Designing an antibody Fv against a putative bacterial peroxiredoxin

Target, a putative bacterial peroxiredoxin: MAKFLFVLSRGLEDPTRATRCMQLAHIARQEGHEVSIFLVDDGVVFAKKGMAENVVAPTGDEMNTYMDFLVQGKVPFYV

Starting Fv, with heavy (HC) and light (LC) chains each numbered sequentially: VH: EVQLVQSGAEVKKPGESLKISCKGSGYTFTKSNIHWVRQAPGQRLEWMGSINAGNGEPAYNQKFKDRFVFSLDTSVSTAYLQISSLKAEDTAVYYCARLSSARPNYWGQGTTVTVSS VL: DIQMTQSPSSVSASVGDRVTITCSASQGIYGLLNWYQQKPGKAPKLLIYHANYLKSGVPSRFSGSGSGTDFTLTISSLQPEDFATYYCQYNPDGSKTFGGGTKLEIK

In silico complex, binder last:
């Protein structure tokens, strides 16, 4: 078991990075690791409820698919 | 309210083409994916693929990357499924949907397609 | 490609019964599993997302559980309106896979 801090510095302008950050955090947590999220720079926009709504990566992956798991699991989000 | 309204039923012969429309309303059309799902009579639901309504990029299930084309007209908030060289096994109900597991999940009413000689 | 195996293919039950339907994946799916209800002639309706989250407006007699490869939908006390076909769905990056369905019939 390891401890991971996932840092997201991009906001609505970079749906790929935002989605992949949450995806990797979710996978790490599902593999039994401790996970925390740190929102910095433009990424702080996601601290506001609803701001991840309709964030979709070009691959079709939706940010909220992963983010809802992290919120459900009470993963800490730091700003 | 969010709605996805599909074009009406189609009866076709093998070898013909068709184009199913899916008009979205009650939400920002360009901020979501539109997914296409088919269901042959008595069979399971089958994901065909999706299209990103914001940038027009499709993603196809490998099974459906031939003869099936997804497209958009964002000026009228409409997605399209075009099927060419129709075969009898294309007989099914075709759904468009917003398939978000975290957000409200909405389905069109379905378009019944019958392909018979 | 991930295979989703749903069982049983059908179940016969009475109003008030507790029913359990299972869905197994060929590999770990990280909880990316939805449950849908479909009635004849209708589009599917989302019941449960992320394995165990109840969608708003869905009765609390429905519940989901499981992790890894094995997932379960439970209806704690069947009502007449619950007789339908139930599908699990794996919701991965870029693709979706539905289970074969479980038809729940009145005994």
């Amino acid at each position: 078991m390891a401890k991971f801090l996932f840092v997201l510095s991009r906001g609505l302008e970079d749906p790929t990075r935002a989605t992949r950050c949450m995806q990797l955090a979710h996978i790490a947590r599902q593999e039994g690791h401790e996970v925390s999220i740190f929102l910095v720079d433009d990424g702080v926009v996601f601290a506001k409820k609803g701001m991840a709504e309709n964030v979709v990566a070009p691959t079709g992956d939706e940010m909220n698919t992963y983010m809802d798991f992290l919120v459900q699991g009470k993963v800490p989000f730091y700003v | 309210e969010v709605q996805l309204v599909q074009s009406g039923a189609e009866v076709k012969k093998p070898g013909e083409s068709l184009k199913i429309s899916c008009k979205g309303s009650g939400y920002t059309f360009t901020k979501s994916n539109i997914h296409w799902v088919r269901q042959a009579p008595g069979q399971r639901l089958e994901w065909m693929g999706s299209i990103n309504a914001g940038n027009g990029e499709p993603a196809y299930n490998q099974k459906f990357k031939d003869r099936f084309v997804f497209s958009l007209d964002t000026s009228v908030s409409t997605a399209y499924l075009q099927i060419s060289s129709l075969k009898a096994e294309d007989t099914a109900v075709y759904y468009c949907a917003r398939l978000s597991s975290a957000r409200p999940n909405y389905w069109g009413q379905g378009t019944t397609v019958t392909v018979s000689s | 490609d991930i295979q989703m195996t749903q069982s049983p293919s059908s179940v016969s039950a009475s109003v008030g019964d507790r029913v359990t339907i299972t869905c197994s994946a060929s590999q770990g799916i990280y909880g990316l599993l939805n449950w849908y209800q479909q009635k004849p002639g209708k589009a599917p309706k989302l019941l449960i997302y992320h394995a165990n989250y109840l969608k708003s407006g869905v009765p609390s007699r429905f519940s989901g559980s499981g992790s890894g490869t094995d997932f379960t939908l439970t209806i704690s006390s069947l009502q007449p309106e619950d007789f339908a076909t139930y599908y699990c769905q794996y919701n991965p990056d870029g693709s979706k896979t539905f289970g074969g369905g479980t038809k729940l019939e009145i005994k």

All structures and changes in binding described here were predicted by computation, and none was checked by experiment.

The first mutant combined H to D at LC position 50 with G to E at LC position 94. LC H50 had rested against target D68 and F69, while LC G94 grazed target T59 and D61. The calculation disfavored the pair and could not place the antibody reliably. Both replacements put an acid near a target aspartate, so repulsion was a plausible cause.

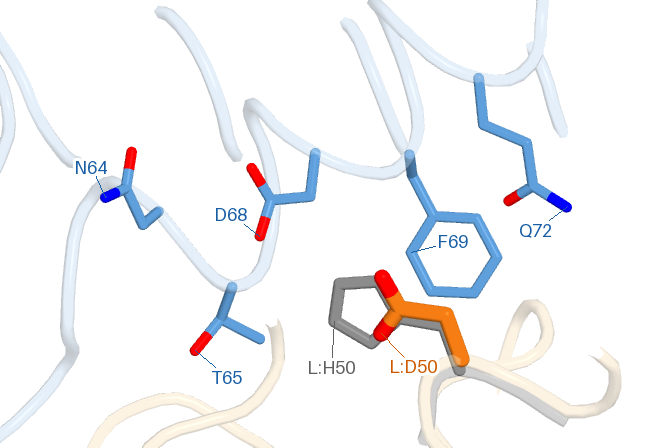
LC H to D at position 50, overlaid on the earlier pose near target D68 and F69, with the old side chain gray, the new one orange and target residues blue. Throughout, dashed lines are the polar contacts of just the one model drawn; the text goes by what most predictions agree on, which may be fewer bonds.

Next came L to Q at LC position 32 and G to Y at LC position 94. The leucine had lightly touched target H26, T65, Y66 and F69, and the glycine lay by target T59 and D61. This mutant was disfavored, with no dependable binding geometry. Glutamine may have suited the aromatic patch poorly, or tyrosine may have lacked room.

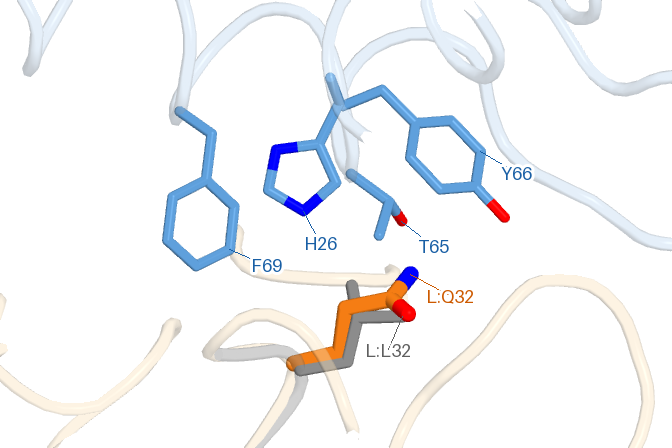
LC L to Q at position 32, overlaid on the earlier pose near target H26, T65, Y66 and F69.

Another mutant changed L to I at both HC position 99, which brushed target E62, and LC position 32, beside the aromatic patch. The calculation disfavored it and left its placement uncertain. Isoleucine branches closer to the backbone than leucine, so shape may have mattered at either site.

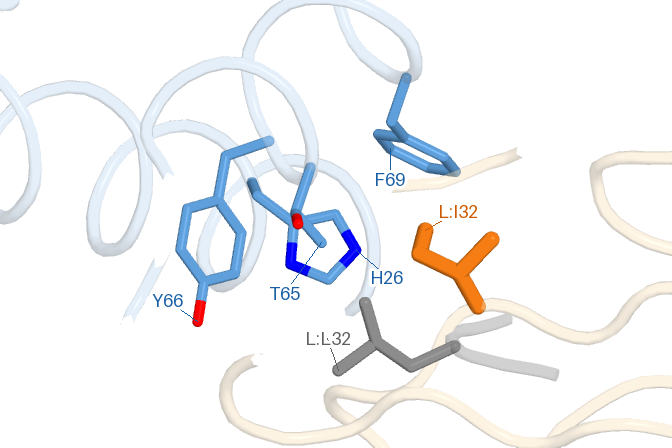
LC L to I at position 32, with target H26, T65, Y66 and F69.

L to I at LC position 32 was then paired with H to Y at HC position 35, where histidine had made marginal contact with target E62. The result was disfavored, again without a trustworthy pose. The shared isoleucine came under suspicion, although it was never tested alone.

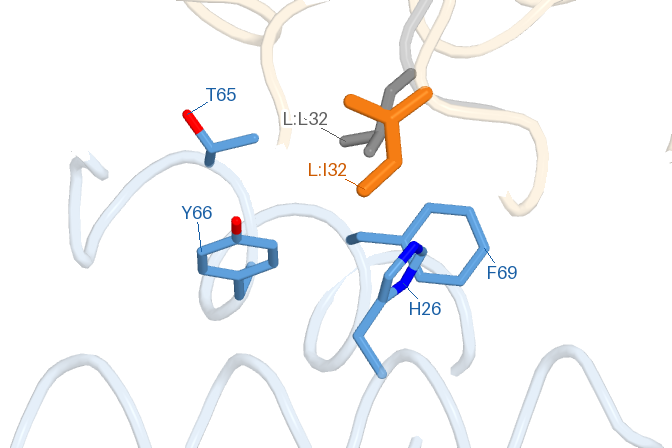
LC L to I at position 32, beside target H26, T65, Y66 and F69.

The following mutant carried N to H at HC position 105, which had no stable target contact, and P to Y at LC position 92, which skimmed target D61. It was strongly favored by the calculation and became the current lead, carrying both replacements forward. LC Y92 settled against target I27 and Y66, and neighboring LC D93 gained a backbone hydrogen bond to that same tyrosine. HC H105 stayed out of steady contact, so covering this hydrophobic surface was the likelier, though unproven, explanation.

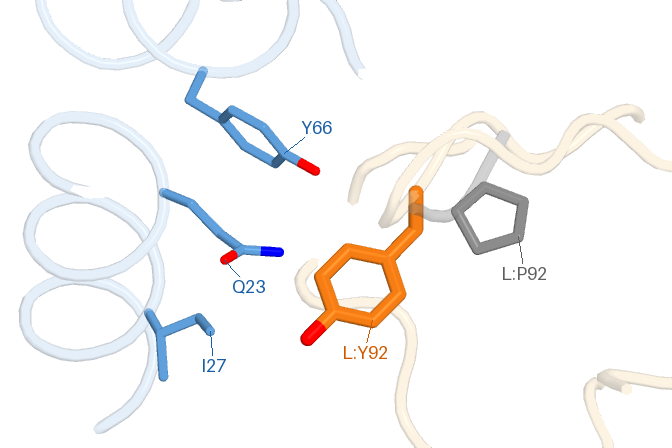
LC P to Y at position 92, with target Q23, I27 and Y66.

On this lead, N to K at HC position 33 accompanied Y to I at LC position 30. HC N33 had hydrogen-bonded to target E62. LC Y30 had lain against target I27 and Q30, its backbone bonding to target H26. The calculation strongly disfavored the mutant and found no convincing pose. Lysine's complementary charge did not rescue the pair, perhaps because the site needed a shorter side chain.

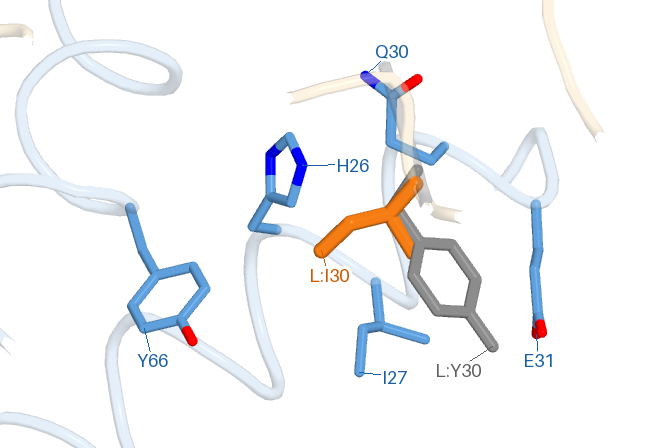
LC Y to I at position 30, overlaid on the earlier pose near target H26, I27 and Q30.

Two adjacent LC replacements followed, D to E at position 93 and G to R at position 94. The aspartate had hydrogen-bonded to target Q23 and, through its backbone, to Y66, while sitting near the like-charged target D61. The glycine backbone had bonded to D61. Together they were strongly disfavored. LC R94 reached the target T59 backbone, but the bonds to Q23 and D61 vanished, and LC Y92 left target I27. Longer side chains probably disturbed the loop's fit.

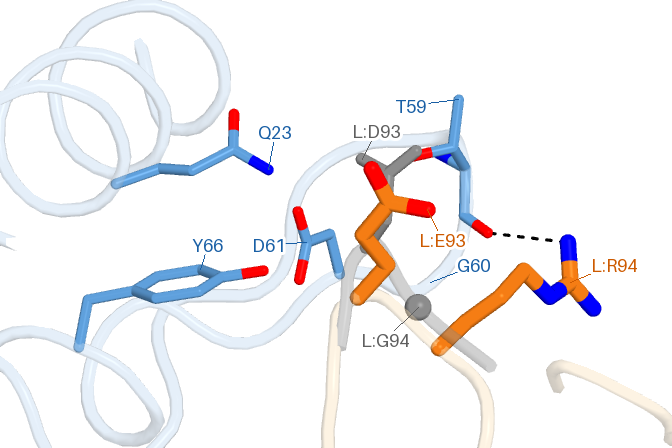
LC D to E at position 93 and G to R at position 94, with target Q23, T59, D61 and Y66.

The next mutant joined A to Y at HC position 59 with H to Y at LC position 50. The alanine had scarcely reached target T59 and G60, and the histidine leaned on target D68 and F69. The calculation favored it, and both tyrosines entered the current lead. HC Y59 covered target T59 and G60 and hydrogen-bonded to the T59 backbone. LC Y50 kept the histidine's contacts and added bonds to the target backbone at T65 and F69. These gains apparently outweighed the lost contacts of HC A102 with target D68 and LC Y49 with target Q72.

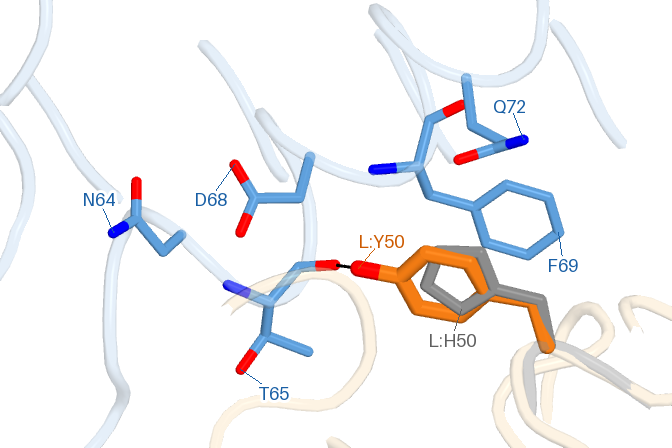
LC H to Y at position 50, with target T65, D68, F69 and Q72.

Y to W at LC position 30 was then tested with G to D at LC position 31. The tyrosine had contacted target H26, I27 and Q30, and the glycine grazed target Q30 and F69. The calculation was essentially indifferent, so the lead stayed. LC W30 retained the packing and hydrogen-bonded to target E31, while LC D31 bonded to target H26. However, LC L32 and Y92 lost some aromatic contacts, suggesting an even trade.

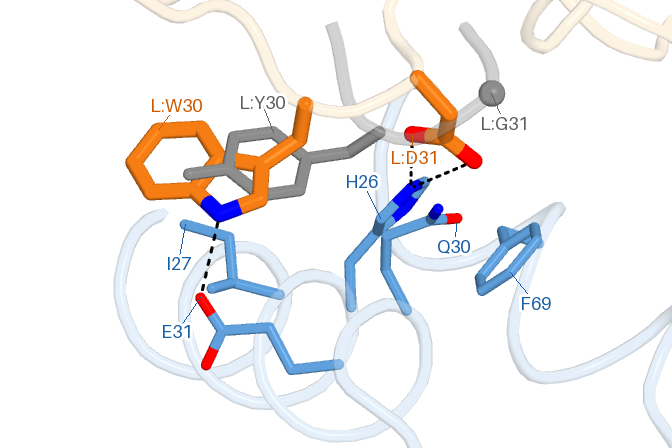
LC Y to W at position 30 and G to D at position 31, with target H26, I27, Q30 and E31.

Another LC pair was L to Y at position 32 and K to S at position 96. In the current lead, the leucine nestled against target H26, Y66 and F69, and the lysine formed a salt bridge with target E62. This mutant was heavily disfavored and could not be positioned with confidence. Serine could not supply the charge, and tyrosine may have crowded the aromatic patch.

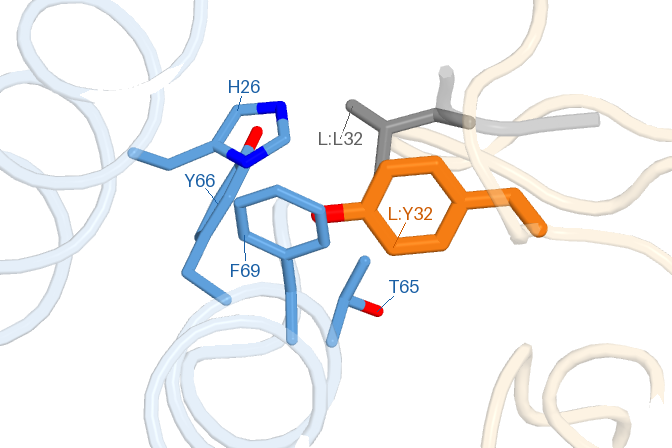
LC L to Y at position 32, with target H26, Y66 and F69.

K to R at HC position 31 came with Y to N at LC position 30. The lysine had only brushed target G50, M51, E53 and N54, whereas the tyrosine covered target I27 and Q30. The calculation disfavored the combination. HC R31 remained peripheral, and LC N30 made backbone bonds to target H26 and Q30 but no longer covered I27. Losing the ring's hydrophobic contact was a plausible cost.

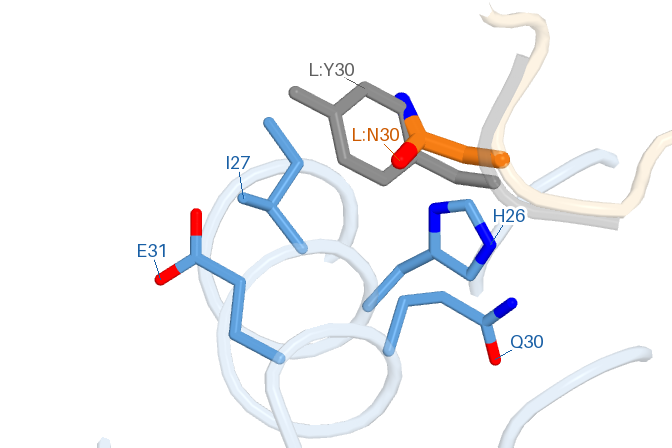
LC Y to N at position 30, with target H26, I27 and Q30.

The next replacements were N to R at HC position 52 and Y to F at LC position 30. HC N52 had hydrogen-bonded to both the side chain and backbone of target N54, and LC Y30 lay over target I27 and Q30. The mutant was disfavored. LC F30 preserved that packing, but HC R52 lost the bond to the N54 side chain and reached toward target V56. This pointed tentatively to the arginine, although LC L32 and Y92 also lost contacts.

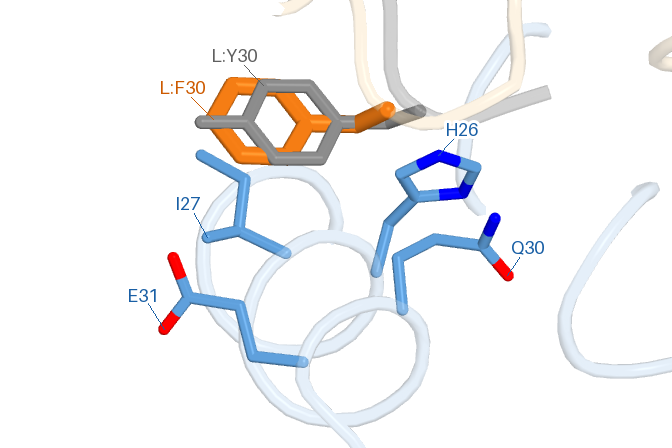
LC Y to F at position 30, with target H26, I27 and Q30.

N to Y at HC position 33 was combined with a reversion, Y to H at LC position 50. The asparagine had touched target N54 and bonded to E62, while the tyrosine bonded to the target backbone at T65 and F69. The calculation strongly disfavored this mutant. HC Y33 reached target N54 and V56 but gave up E62, and HC N52 lost its bond to the N54 side chain. LC H50 exchanged the backbone bonds for one to target Q72. The bulky ring at HC position 33 may have disrupted a close polar network.

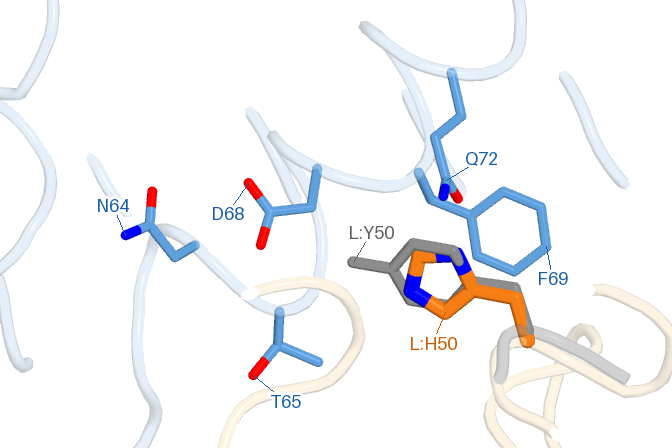
LC Y to H at position 50, with target T65, D68, F69 and Q72.

Then came N to Q at HC position 52, the partner of target N54, and Y to K at LC position 53, which rested on target Q72. This pair was disfavored by the calculation. HC Q52 shifted its bonding to the target V56 backbone, and LC K53 hardly reached Q72. As with arginine, a longer residue at HC position 52 seemed to overshoot the N54 side chain, though the lost ring could also have mattered.

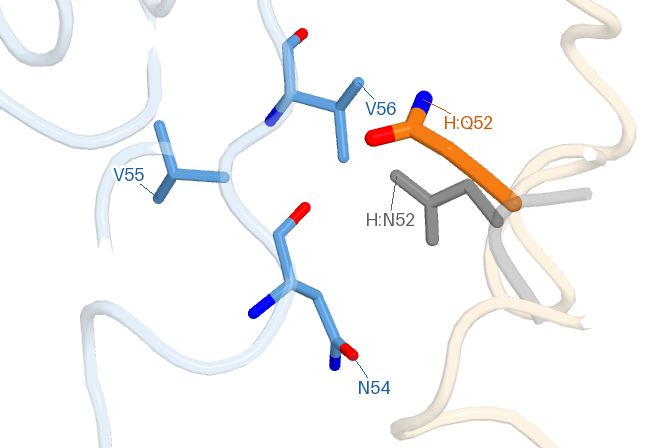
HC N to Q at position 52, with target N54, V55 and V56.

R to Q at HC position 103, which grazed target D68, was paired with L to Y at LC position 32, against target H26, Y66 and F69. The outcome was strongly disfavored. HC Q103 remained marginal. LC Y32 hydrogen-bonded to target H26, but LC Y30 lost its own bond there and LC Y50 lost its bond to target T65. The larger ring probably displaced its neighbors.

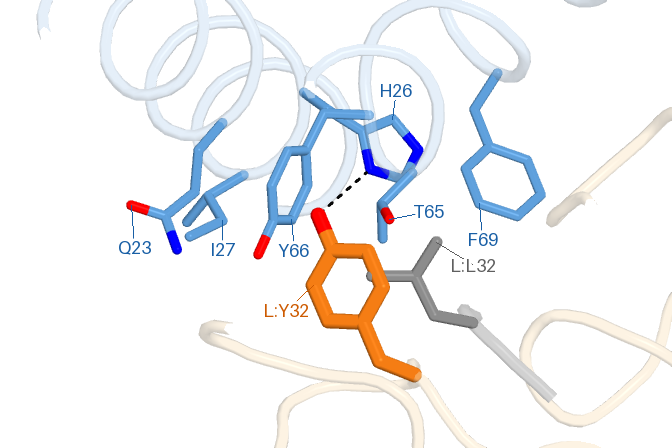
LC L to Y at position 32, with target H26, I27, Y66 and F69.

Y to H at LC position 50, where tyrosine bonded to target T65 and F69, reappeared with D to A at LC position 93. The aspartate had formed a salt bridge with target R20 and bonded to target Q23 and Y66, close to the acidic D61. The calculation showed no clear preference, and the lead was kept. LC H50 again bonded to target Q72, and LC A93 kept only the backbone bond to Y66. Relief of repulsion from D61 may have offset the losses, or those bonds were worth little. Either way, histidine was tolerated here, making HC Y33 the likelier culprit in its earlier pairing.

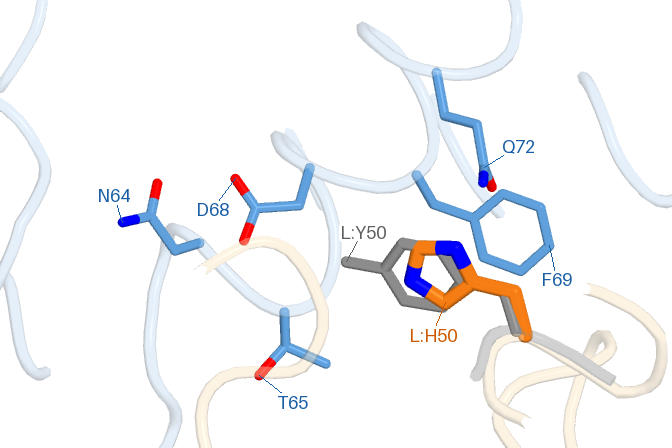
LC Y to H at position 50, beside target T65, D68, F69 and Q72.

A further LC mutant carried Y to H at position 92 and G to L at position 94. The tyrosine had covered target I27 and Y66, and the glycine backbone had bonded to target D61. The calculation disfavored it by a wide margin. LC H92 only skimmed target D61 and Y66, LC L94 touched target G60 without the old bond, and HC contacts with target N54 and E62 were lost. Reduced hydrophobic coverage and a crowded loop may both have contributed.

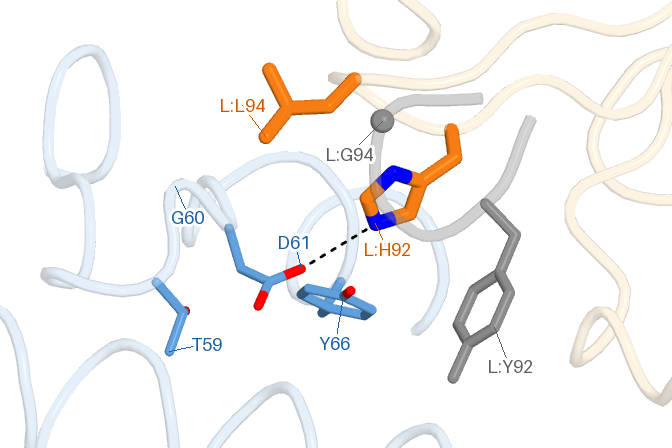
LC Y to H at position 92 and G to L at position 94, with the earlier binder overlaid on the new pose near target G60, D61 and Y66.

The best design overall therefore carried HC Y59 and H105 with LC Y50 and Y92. It was strongly favored over the start by the calculation, and its interface was predicted with confidence.

Final Fv: VH: EVQLVQSGAEVKKPGESLKISCKGSGYTFTKSNIHWVRQAPGQRLEWMGSINAGNGEPYYNQKFKDRFVFSLDTSVSTAYLQISSLKAEDTAVYYCARLSSARPHYWGQGTTVTVSS VL: DIQMTQSPSSVSASVGDRVTITCSASQGIYGLLNWYQQKPGKAPKLLIYYANYLKSGVPSRFSGSGSGTDFTLTISSLQPEDFATYYCQYNYDGSKTFGGGTKLEIK

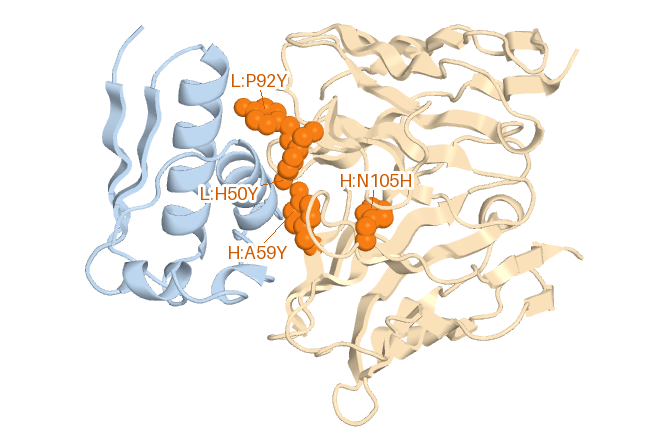
The final complex, with the target pale blue, the binder pale orange and side chains differing from the start as orange spheres.

Because replacements came in pairs, preferences at single positions remained inferences. On the target's helical surface around H26, I27, Y66 and F69, the predictions favored tyrosine at LC position 92, a large aromatic at LC position 30 and leucine at LC position 32. Tyrosine at LC position 50 suited target D68 and F69, with histidine tolerated, and LC Y53 covered target Q72. Along the target loop from N54 to E62, they favored short asparagines at HC positions 33 and 52, tyrosine at HC position 59, and HC H35 and LC K96 as partners for target E62. LC D93 engaged target R20 and Q23 but appeared replaceable by alanine.

The predictions argued against extra acids near target D61 and D68, longer side chains at HC positions 33 and 52, and replacing LC L32 or G94, since every such mutant was disfavored. Overall, they favored tyrosines that covered additional target surface while leaving the compact polar contacts intact.